# Nanobody edits at the surface of a hibiscus cystatin domain

The target was a cystatin domain-containing protein from Hibiscus syriacus, possibly represented here by a single domain. The site lay across several neighboring strands and a nearby loop, and the binder was a nanobody (VHH). All structures and binding outcomes below were computed, not measured.

Target sequence: MAKAELTIIALSMLAMLFTAVNGQAAGGITAIDAKTSKEAEELGRFAVEEYNKKGNQLQFEQVVQAAQQDTNYFLRIEASDKGEKKTFNTVVQVQSGKKEMLSFT

Starting nanobody: QVQLQESGGGLVQAGGSLRLSCAASEHTSSTYAMGWFRQAPGKEREFVAAIRLSSGSTYYADSVKGRFTISRDNAKRTQYLQMSSLKPEDTAVYYCAADNFPVFNPNPGYIDYWGQGTQVTVSS

The two are predicted to dock like this:
Amino acid sequence: MAKAELTIIALSMLAMLFTAVNGQAAGGITAIDAKTSKEAEELGRFAVEEYNKKGNQLQFEQVVQAAQQDTNYFLRIEASDKGEKKTFNTVVQVQSGKKEMLSFT
Amino acid sequence: QVQLQESGGGLVQAGGSLRLSCAASEHTSSTYAMGWFRQAPGKEREFVAAIRLSSGSTYYADSVKGRFTISRDNAKRTQYLQMSSLKPEDTAVYYCAADNFPVFNPNPGYIDYWGQGTQVTVSS
Repeated sequence: MAKAELTIIALSMLAMLFTAVNGQAAGGITAIDAKTSKEAEELGRFAVEEYNKKGNQLQFEQVVQAAQQDTNYFLRIEASDKGEKKTFNTVVQVQSGKKEMLSFT
Repeated sequence: QVQLQESGGGLVQAGGSLRLSCAASEHTSSTYAMGWFRQAPGKEREFVAAIRLSSGSTYYADSVKGRFTISRDNAKRTQYLQMSSLKPEDTAVYYCAADNFPVFNPNPGYIDYWGQGTQVTVSS
């Protein structure tokens, strides 16, 4: 347990370091700490709900990476599909409090 | 679907050089970075190098800095890994990787597409 927790913390710290360098250089893409952002979690759940309306049955697990560029939120999501964990990428736009899922892959 | 095809692996003596190539079957606007990972027998797949498509910025694992160079020809949708001063510990299967997330993370669990791998063997 302690080793697994330390590994997760170390990987998260490495992600933040690479994210900060890339985000500032990438024309206004800003990294979001997916583990602590309630907004990222809310948008991830929204994206899964929207995807499921199209005839899918994903179970949201967590957001593992998040970033923002203007009104667009980029989320890498873990979700279970018939009991198998899978990773998806989604873009959710938030304008004036209104959410719109632009892509889910 | 993006298909990645590595080439250029082989047997080389320590101190030697080798260039790996990775061609993508098609360009997609959702790919933000390309990279290389490697896996030695009995070990976890580990990050080697990456290049950001928009800026050309490059990133390297500490173990290869100064010896390996990643580059890309956007017109050919091909990236290259120039390996120099090779050591026996560089022996591994080398995998081309594509990352469709706008912020790069060297964790292999965050890679969207993998190639099939190409063997590099460095003899002492």

Numbering runs sequentially along each chain and follows no antibody scheme. The starting design engaged the site through its third binding loop, CDR3, where Asp99 and Asp112 formed salt bridges with target Arg76. Each mutant was built on the running best and compared with it. Edited residues are always the nanobody's.

## The middle of CDR3

The first mutant changed tyrosine 32 to glutamate, tyrosine 59 to isoleucine and phenylalanine 101 to asparagine. Tyr32 had grazed target Phe74, Tyr59 had no consistent contact, and Phe101 had rested on target Gln65, Ala66, Ala67, Phe74, Leu75 and Arg76. Predicted affinity fell sharply, and no reliable complex emerged. Replacing a broad ring with a small amide probably left that patch uncovered, although the other edits may have contributed.

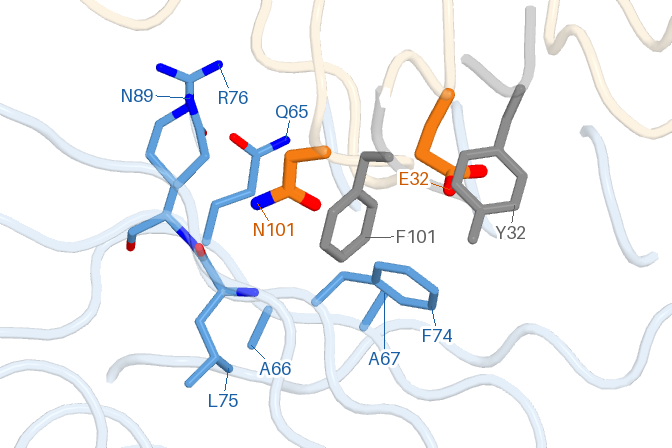
Phenylalanine 101 to asparagine and tyrosine 32 to glutamate near target Gln65, Phe74 and Arg76, with old side chains gray, new ones orange and target residues blue. Each close-up shows one of several predicted models, with close polar atoms joined by dashes; the discussion ignores those that don't recur across predictions.

The next mutant changed valine 103 to leucine and asparagine 105 to aspartate. Val103 had hydrogen-bonded to target Gln65 through the backbone, and Asn105 had only brushed that residue. The pair was predicted to strengthen binding and became the running best. Leu103 kept the bond and reached target Ala31 and Ala67, while Asp105 stayed peripheral. The longer nonpolar side chain plausibly filled space over the alanines, but neither edit was tested alone.

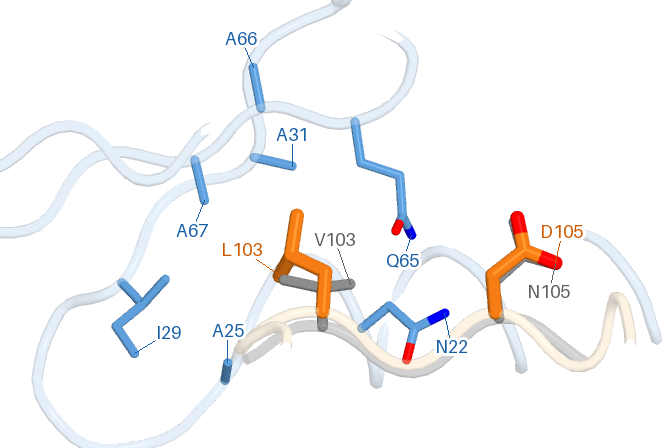
Valine 103 to leucine and asparagine 105 to aspartate, with target Ala31, Gln65 and Ala67.

Phenylalanine 101 to tyrosine was paired with proline 106 to methionine. Phe101 still covered the patch around target Phe74, and Pro106 lay against target Phe18. The calculation strongly disfavored this mutant and could not place it with confidence. The added hydroxyl may have fitted poorly, or the loop may have needed proline's rigidity.

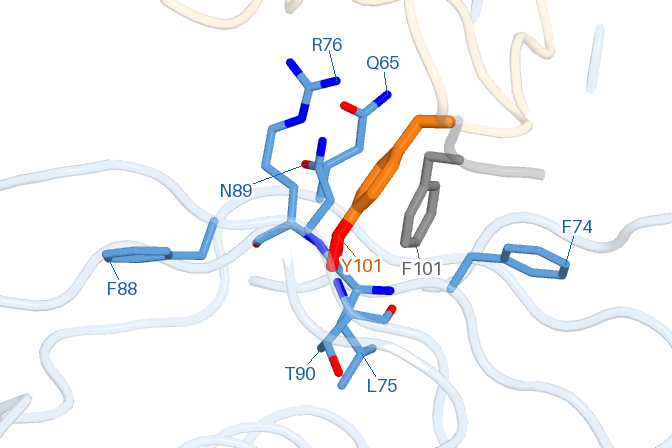
Phenylalanine 101 to tyrosine, with target Phe74, Arg76 and Asn89.

Phenylalanine 104 to arginine altered another residue resting on target Phe18. Predicted affinity was much lower, with no dependable binding mode. The single edit suggested that a flexible, charged side chain could not replace the ring, whether against the target or within the loop.

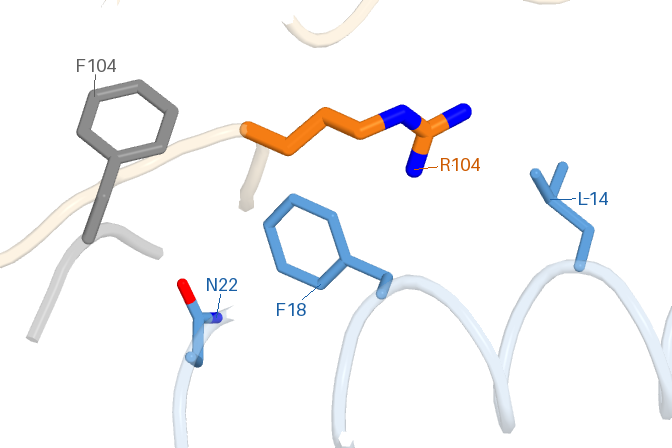
Phenylalanine 104 to arginine, overlaid on the earlier pose, with target Leu14, Phe18 and Asn22.

## Around target Arg76

Aspartate 112 to threonine replaced a residue that formed a salt bridge with target Arg76 and a hydrogen bond with target Asn89. Predicted affinity was essentially unchanged, and the running best stood. Thr112 only grazed Asn89, but the nanobody shifted. Its Asn100 gained hydrogen bonds to target Asn89 and Thr105, and its Phe101 traded target Ala66 for Asn89. These gains apparently offset the lost salt bridge.

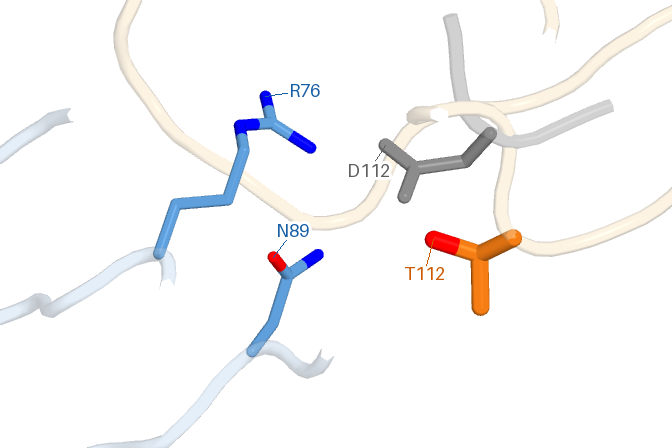
Aspartate 112 to threonine, with target Arg76 and Asn89.

Another mutant combined tyrosine 32 to isoleucine, phenylalanine 101 to methionine and aspartate 112 to glutamate. The old residues had respectively brushed target Phe74, covered the patch around it, and bonded to target Arg76 and Asn89. The set was computed to be highly unfavorable and yielded no credible complex. Methionine is hydrophobic but lacks a flat face, a possible cause that could not be separated from the other edits.

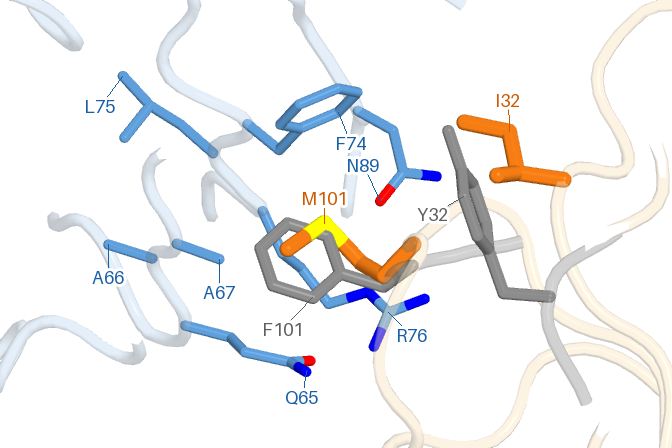
Phenylalanine 101 to methionine and tyrosine 32 to isoleucine, with target Gln65, Phe74 and Arg76.

Phenylalanine 101 to arginine came with tyrosine 110 to serine. Phe101 had lain on the central patch, while Tyr110 had contacted target Val64, Gln65 and Arg76, with a backbone hydrogen bond to the last. The edits were predicted to weaken binding greatly, and the placement became uncertain. Likely causes were the loss of both rings and a new positive charge near target Arg76.

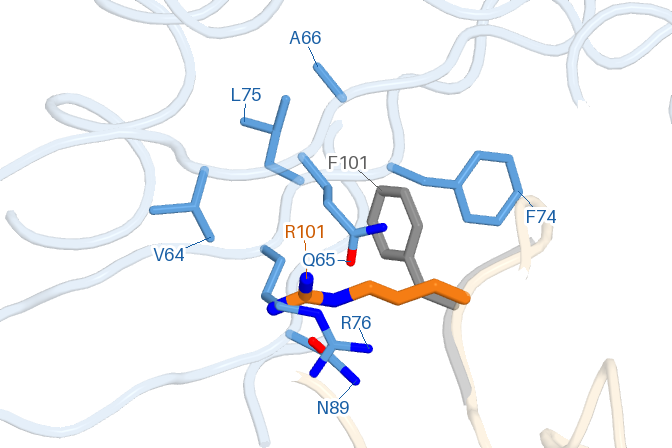
Phenylalanine 101 to arginine, overlaid on the earlier pose, with target Gln65, Phe74 and Arg76.

## The margins of the interface

Tyrosine 59 to phenylalanine, in CDR2, accompanied phenylalanine 104 to methionine. In the running best, both old residues touched target Phe18, and Tyr59 also met target Val21. Predicted affinity decreased steeply, and no trustworthy arrangement was found. Both replacements were hydrophobic, so nonpolar character alone did not appear sufficient here.

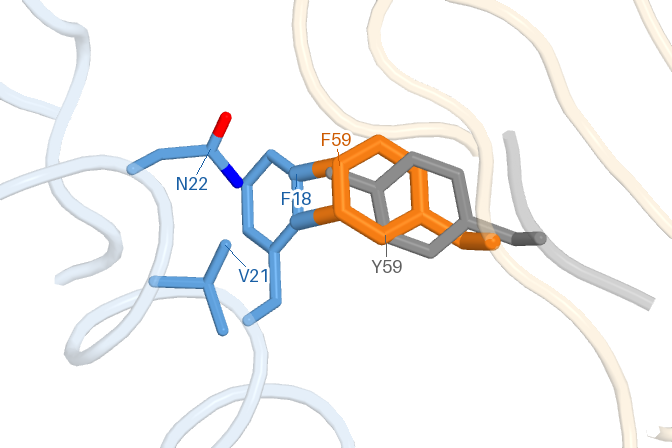
Tyrosine 59 to phenylalanine, with target Phe18, Val21 and Asn22.

Isoleucine 111 to methionine changed a CDR3 residue with no lasting target contact. The calculation favored it, and it became the running best. The nanobody shifted, but Met111 likewise stayed clear of the target. The contacts did not explain the gain, which may have arisen from how the loop was supported.

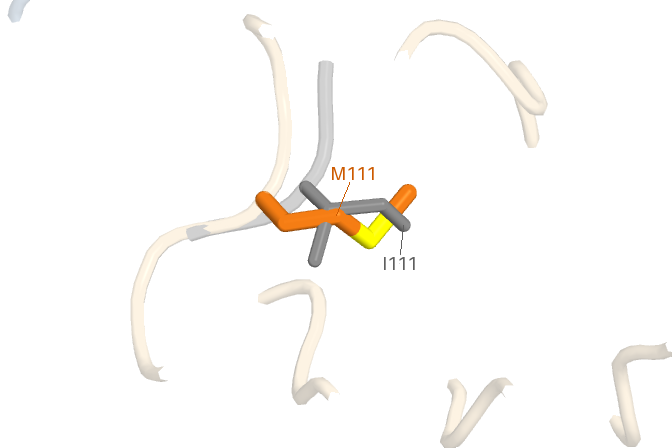
Isoleucine 111 to methionine, with no target residue close enough to be drawn.

The following mutant changed phenylalanine 104 to valine and aspartate 112 to serine. Phe104 by then had no persistent target contact, whereas Asp112 still bonded to target Arg76 and Asn89. Predicted affinity was lower. In a shifted complex, Val104 met target Phe18 and formed a backbone hydrogen bond to target Asn22, and nanobody Phe47 and Arg52 respectively reached the same residues. Nanobody Phe101 gained target Asn89, but Ser112 only skimmed it, and nanobody Tyr110 left target Gln65. The added contacts apparently did not repay the loss of the ring and the bonds of Asp112.

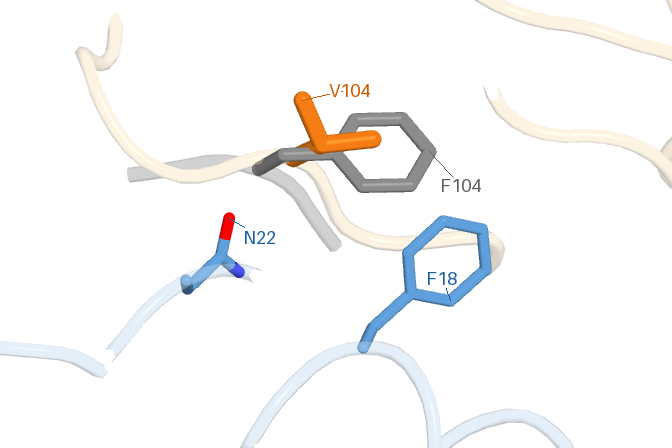
Phenylalanine 104 to valine, with the old binder overlaid on the new pose, beside target Phe18 and Asn22.

## CDR3 and neighboring CDR1

Tyrosine 32 to leucine and phenylalanine 101 to leucine replaced a glancing contact with target Phe74 and the broad packing around it. The calculation heavily disfavored the pair and settled on no reliable complex. A branched aliphatic side chain may cover the strands less well than a ring, though the Tyr32 edit again clouded the attribution.

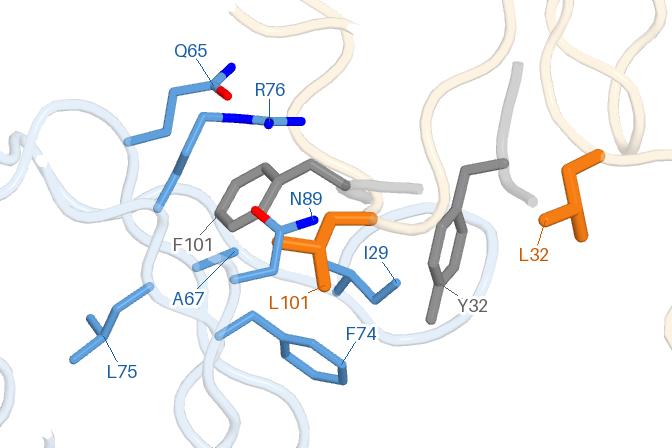
Phenylalanine 101 to leucine and tyrosine 32 to leucine, overlaid on the earlier pose, with target Gln65, Phe74 and Arg76.

Leucine 103 to proline was combined with glycine 109 to serine. Leu103 had contacted target Ala31 and Ala67 and bonded through its backbone to target Gln65, while Gly109 had grazed target Thr87. Predicted affinity dropped greatly, leaving the binding mode unresolved. Proline lacks a backbone amide hydrogen, and both edits restrict backbone geometry, so either could have distorted the loop.

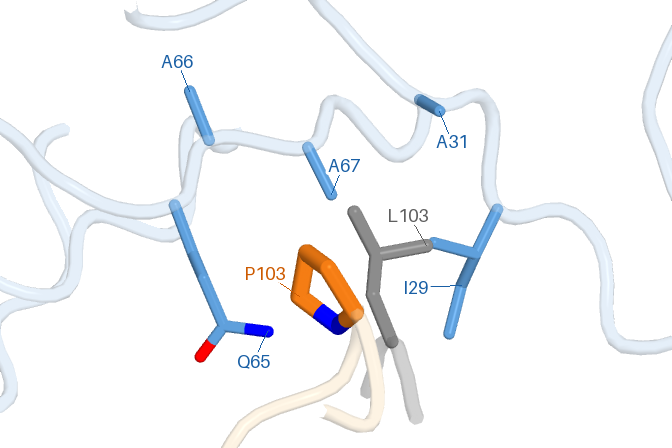
Leucine 103 to proline, overlaid on the earlier pose, with target Ala31, Gln65 and Ala67.

A further mutant carried phenylalanine 101 to serine, aspartate 105 to glutamate and tyrosine 110 to phenylalanine. Phe101 had covered the central patch, Asp105 had brushed target Gln65, and Tyr110 had lain on target Val64, Gln65 and Arg76. These edits were predicted to weaken binding severely, and no convincing complex formed. Shrinking Phe101 was the most drastic change and the likeliest cause.

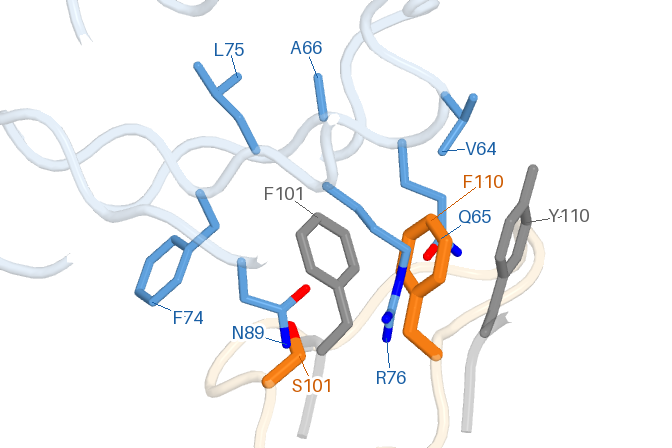
Tyrosine 110 to phenylalanine and phenylalanine 101 to serine, overlaid on the earlier pose, with target Val64, Phe74 and Arg76.

Phenylalanine 104 to leucine was joined by tyrosine 110 to tryptophan. Phe104 lacked a stable target contact, and Tyr110 sat on target Val64, Gln65 and Arg76. The combination was computed to be very unfavorable, with no well-defined placement. The larger indole may have crowded the strands, or Phe104 may have been bracing the loop.

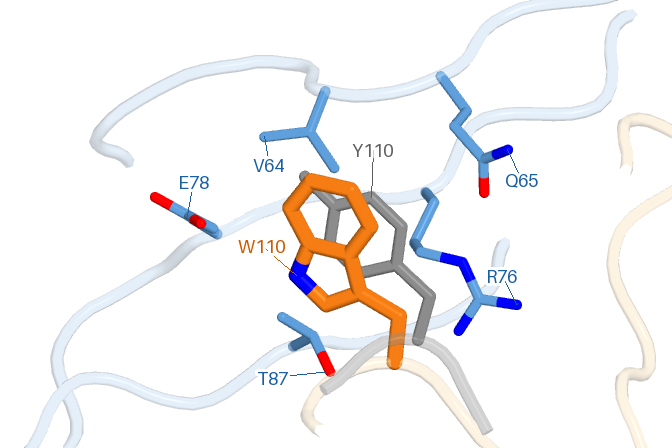
Tyrosine 110 to tryptophan, overlaid on the earlier pose, with target Val64, Gln65 and Arg76.

Threonine 31 to isoleucine and asparagine 107 to lysine came together with aspartate 112 to threonine. Of the old residues, only Asp112 had consistently engaged the target, at Arg76 and Asn89. Predicted affinity increased, and all three edits entered the running best. Ile31 and Lys107 made no regular contact, while Thr112 hydrogen-bonded to target Asn89. As the nanobody shifted, its Asn100 bonded to target Asn89 and Thr105, its Phe101 exchanged target Ala66 for Asn89, and its Tyr110 lost target Gln65. Thr112 alone had been neutral in the earlier computation, so the gain probably depended on its companions or on Met111.

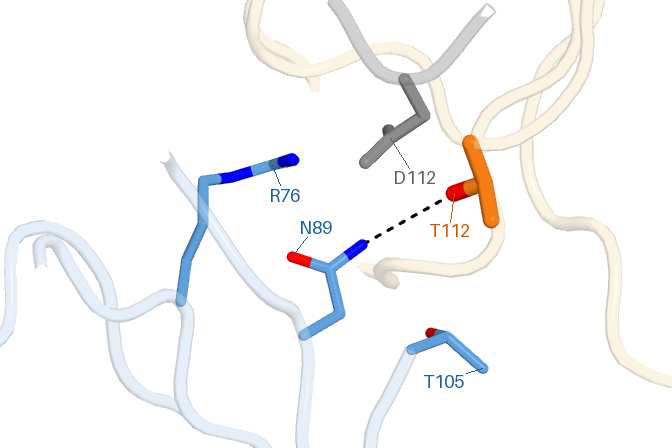
Aspartate 112 to threonine, with target Arg76, Asn89 and Thr105.

## CDR3 between the target's strands and loop

Proline 102 to leucine replaced a residue nestled against target Ile29 and Phe74. Predicted affinity was far lower, and the nanobody could not be positioned reliably. Since leucine is also nonpolar, proline's compact shape or its constraint on the backbone probably mattered.

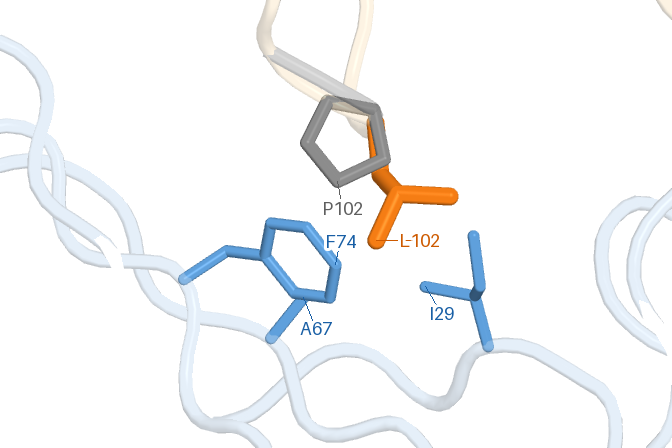
Proline 102 to leucine, overlaid on the earlier pose, with target Ile29, Ala67 and Phe74.

Asparagine 100 to serine shortened a residue that hydrogen-bonded to target Asn89 and Thr105. The edit was predicted to weaken binding. The complex shifted, and Ser100 kept only the bond to Asn89, presumably because its short hydroxyl side chain could not span both partners.

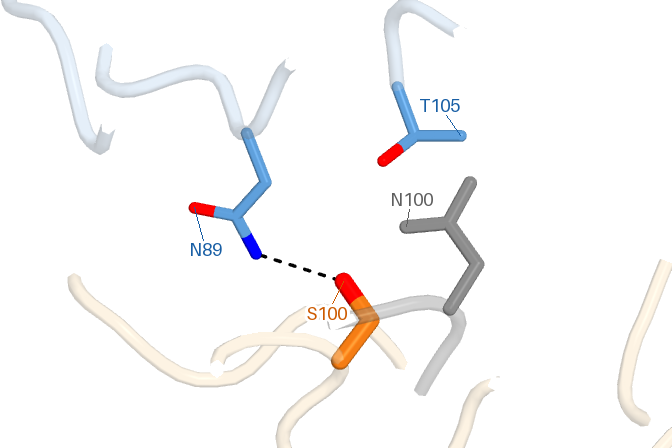
Asparagine 100 to serine, with target Asn89 and Thr105.

Serine 55 to glycine was combined with proline 102 to glutamate and leucine 103 to arginine. Ser55 had no sustained contact, Pro102 had touched target Ile29 and Phe74, and Leu103 had lain on target Ala31, Gln65 and Ala67. The calculation strongly disfavored the mutant and returned no dependable complex. Placing charges on this largely nonpolar surface was a plausible cause.

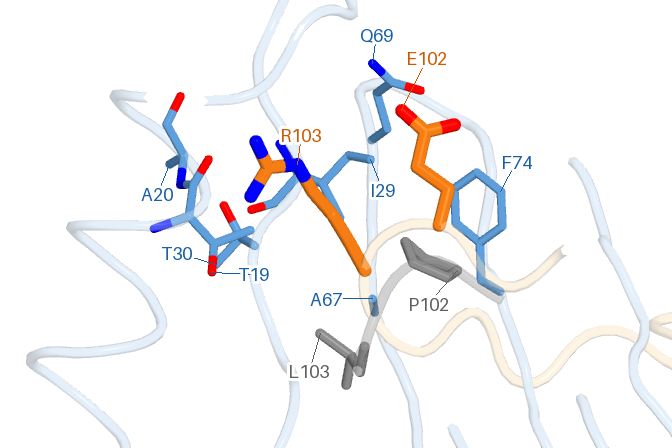
Leucine 103 to arginine and proline 102 to glutamate, overlaid on the earlier pose, with target Ile29, Ala67 and Phe74.

## The interface as a whole

The overall best carried Ile31, Leu103, Asp105, Lys107, Met111 and Thr112. Its predicted affinity was far higher than that of the starting design, and its interface was modelled with confidence.

Final nanobody: QVQLQESGGGLVQAGGSLRLSCAASEHTSSIYAMGWFRQAPGKEREFVAAIRLSSGSTYYADSVKGRFTISRDNAKRTQYLQMSSLKPEDTAVYYCAADNFPLFDPKPGYMTYWGQGTQVTVSS

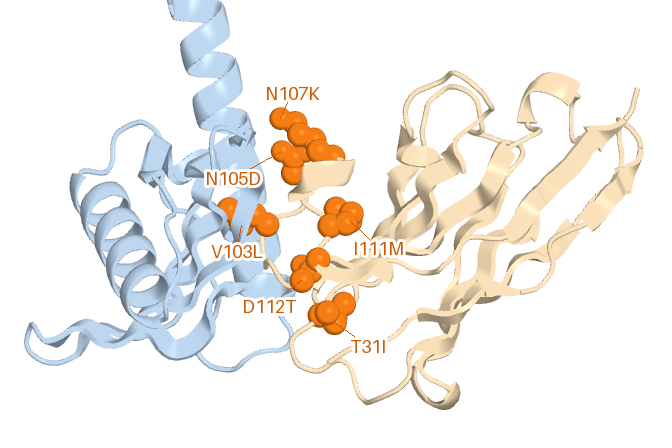
The final complex, with the target pale blue, the nanobody pale orange and side chains that differ from the start as orange spheres.

The predictions favored a nonpolar CDR3 core. Nanobody Phe101 covered target Gln65, Phe74, Leu75, Arg76 and Asn89, Pro102 fitted against target Ile29 and Phe74, and Leu103 lay over target Ala31, Gln65 and Ala67. Nanobody Tyr110 added packing on target Arg76 and Thr87 and a backbone hydrogen bond to Arg76. Every mutant that altered Phe101 or Tyr110 was strongly disfavored, although each also carried other edits.

Around this core, the predictions favored polar groups with suitable reach: nanobody Asp99 paired with target Arg76, Asn100 bridged target Asn89 and Thr105, and Thr112 bonded to target Asn89. Position 112 did not need a charge. The predictions argued against charges at nanobody positions 101 to 104, a shorter side chain at 100, and replacement of Pro102 or Phe104, even though Phe104 lay outside the final interface.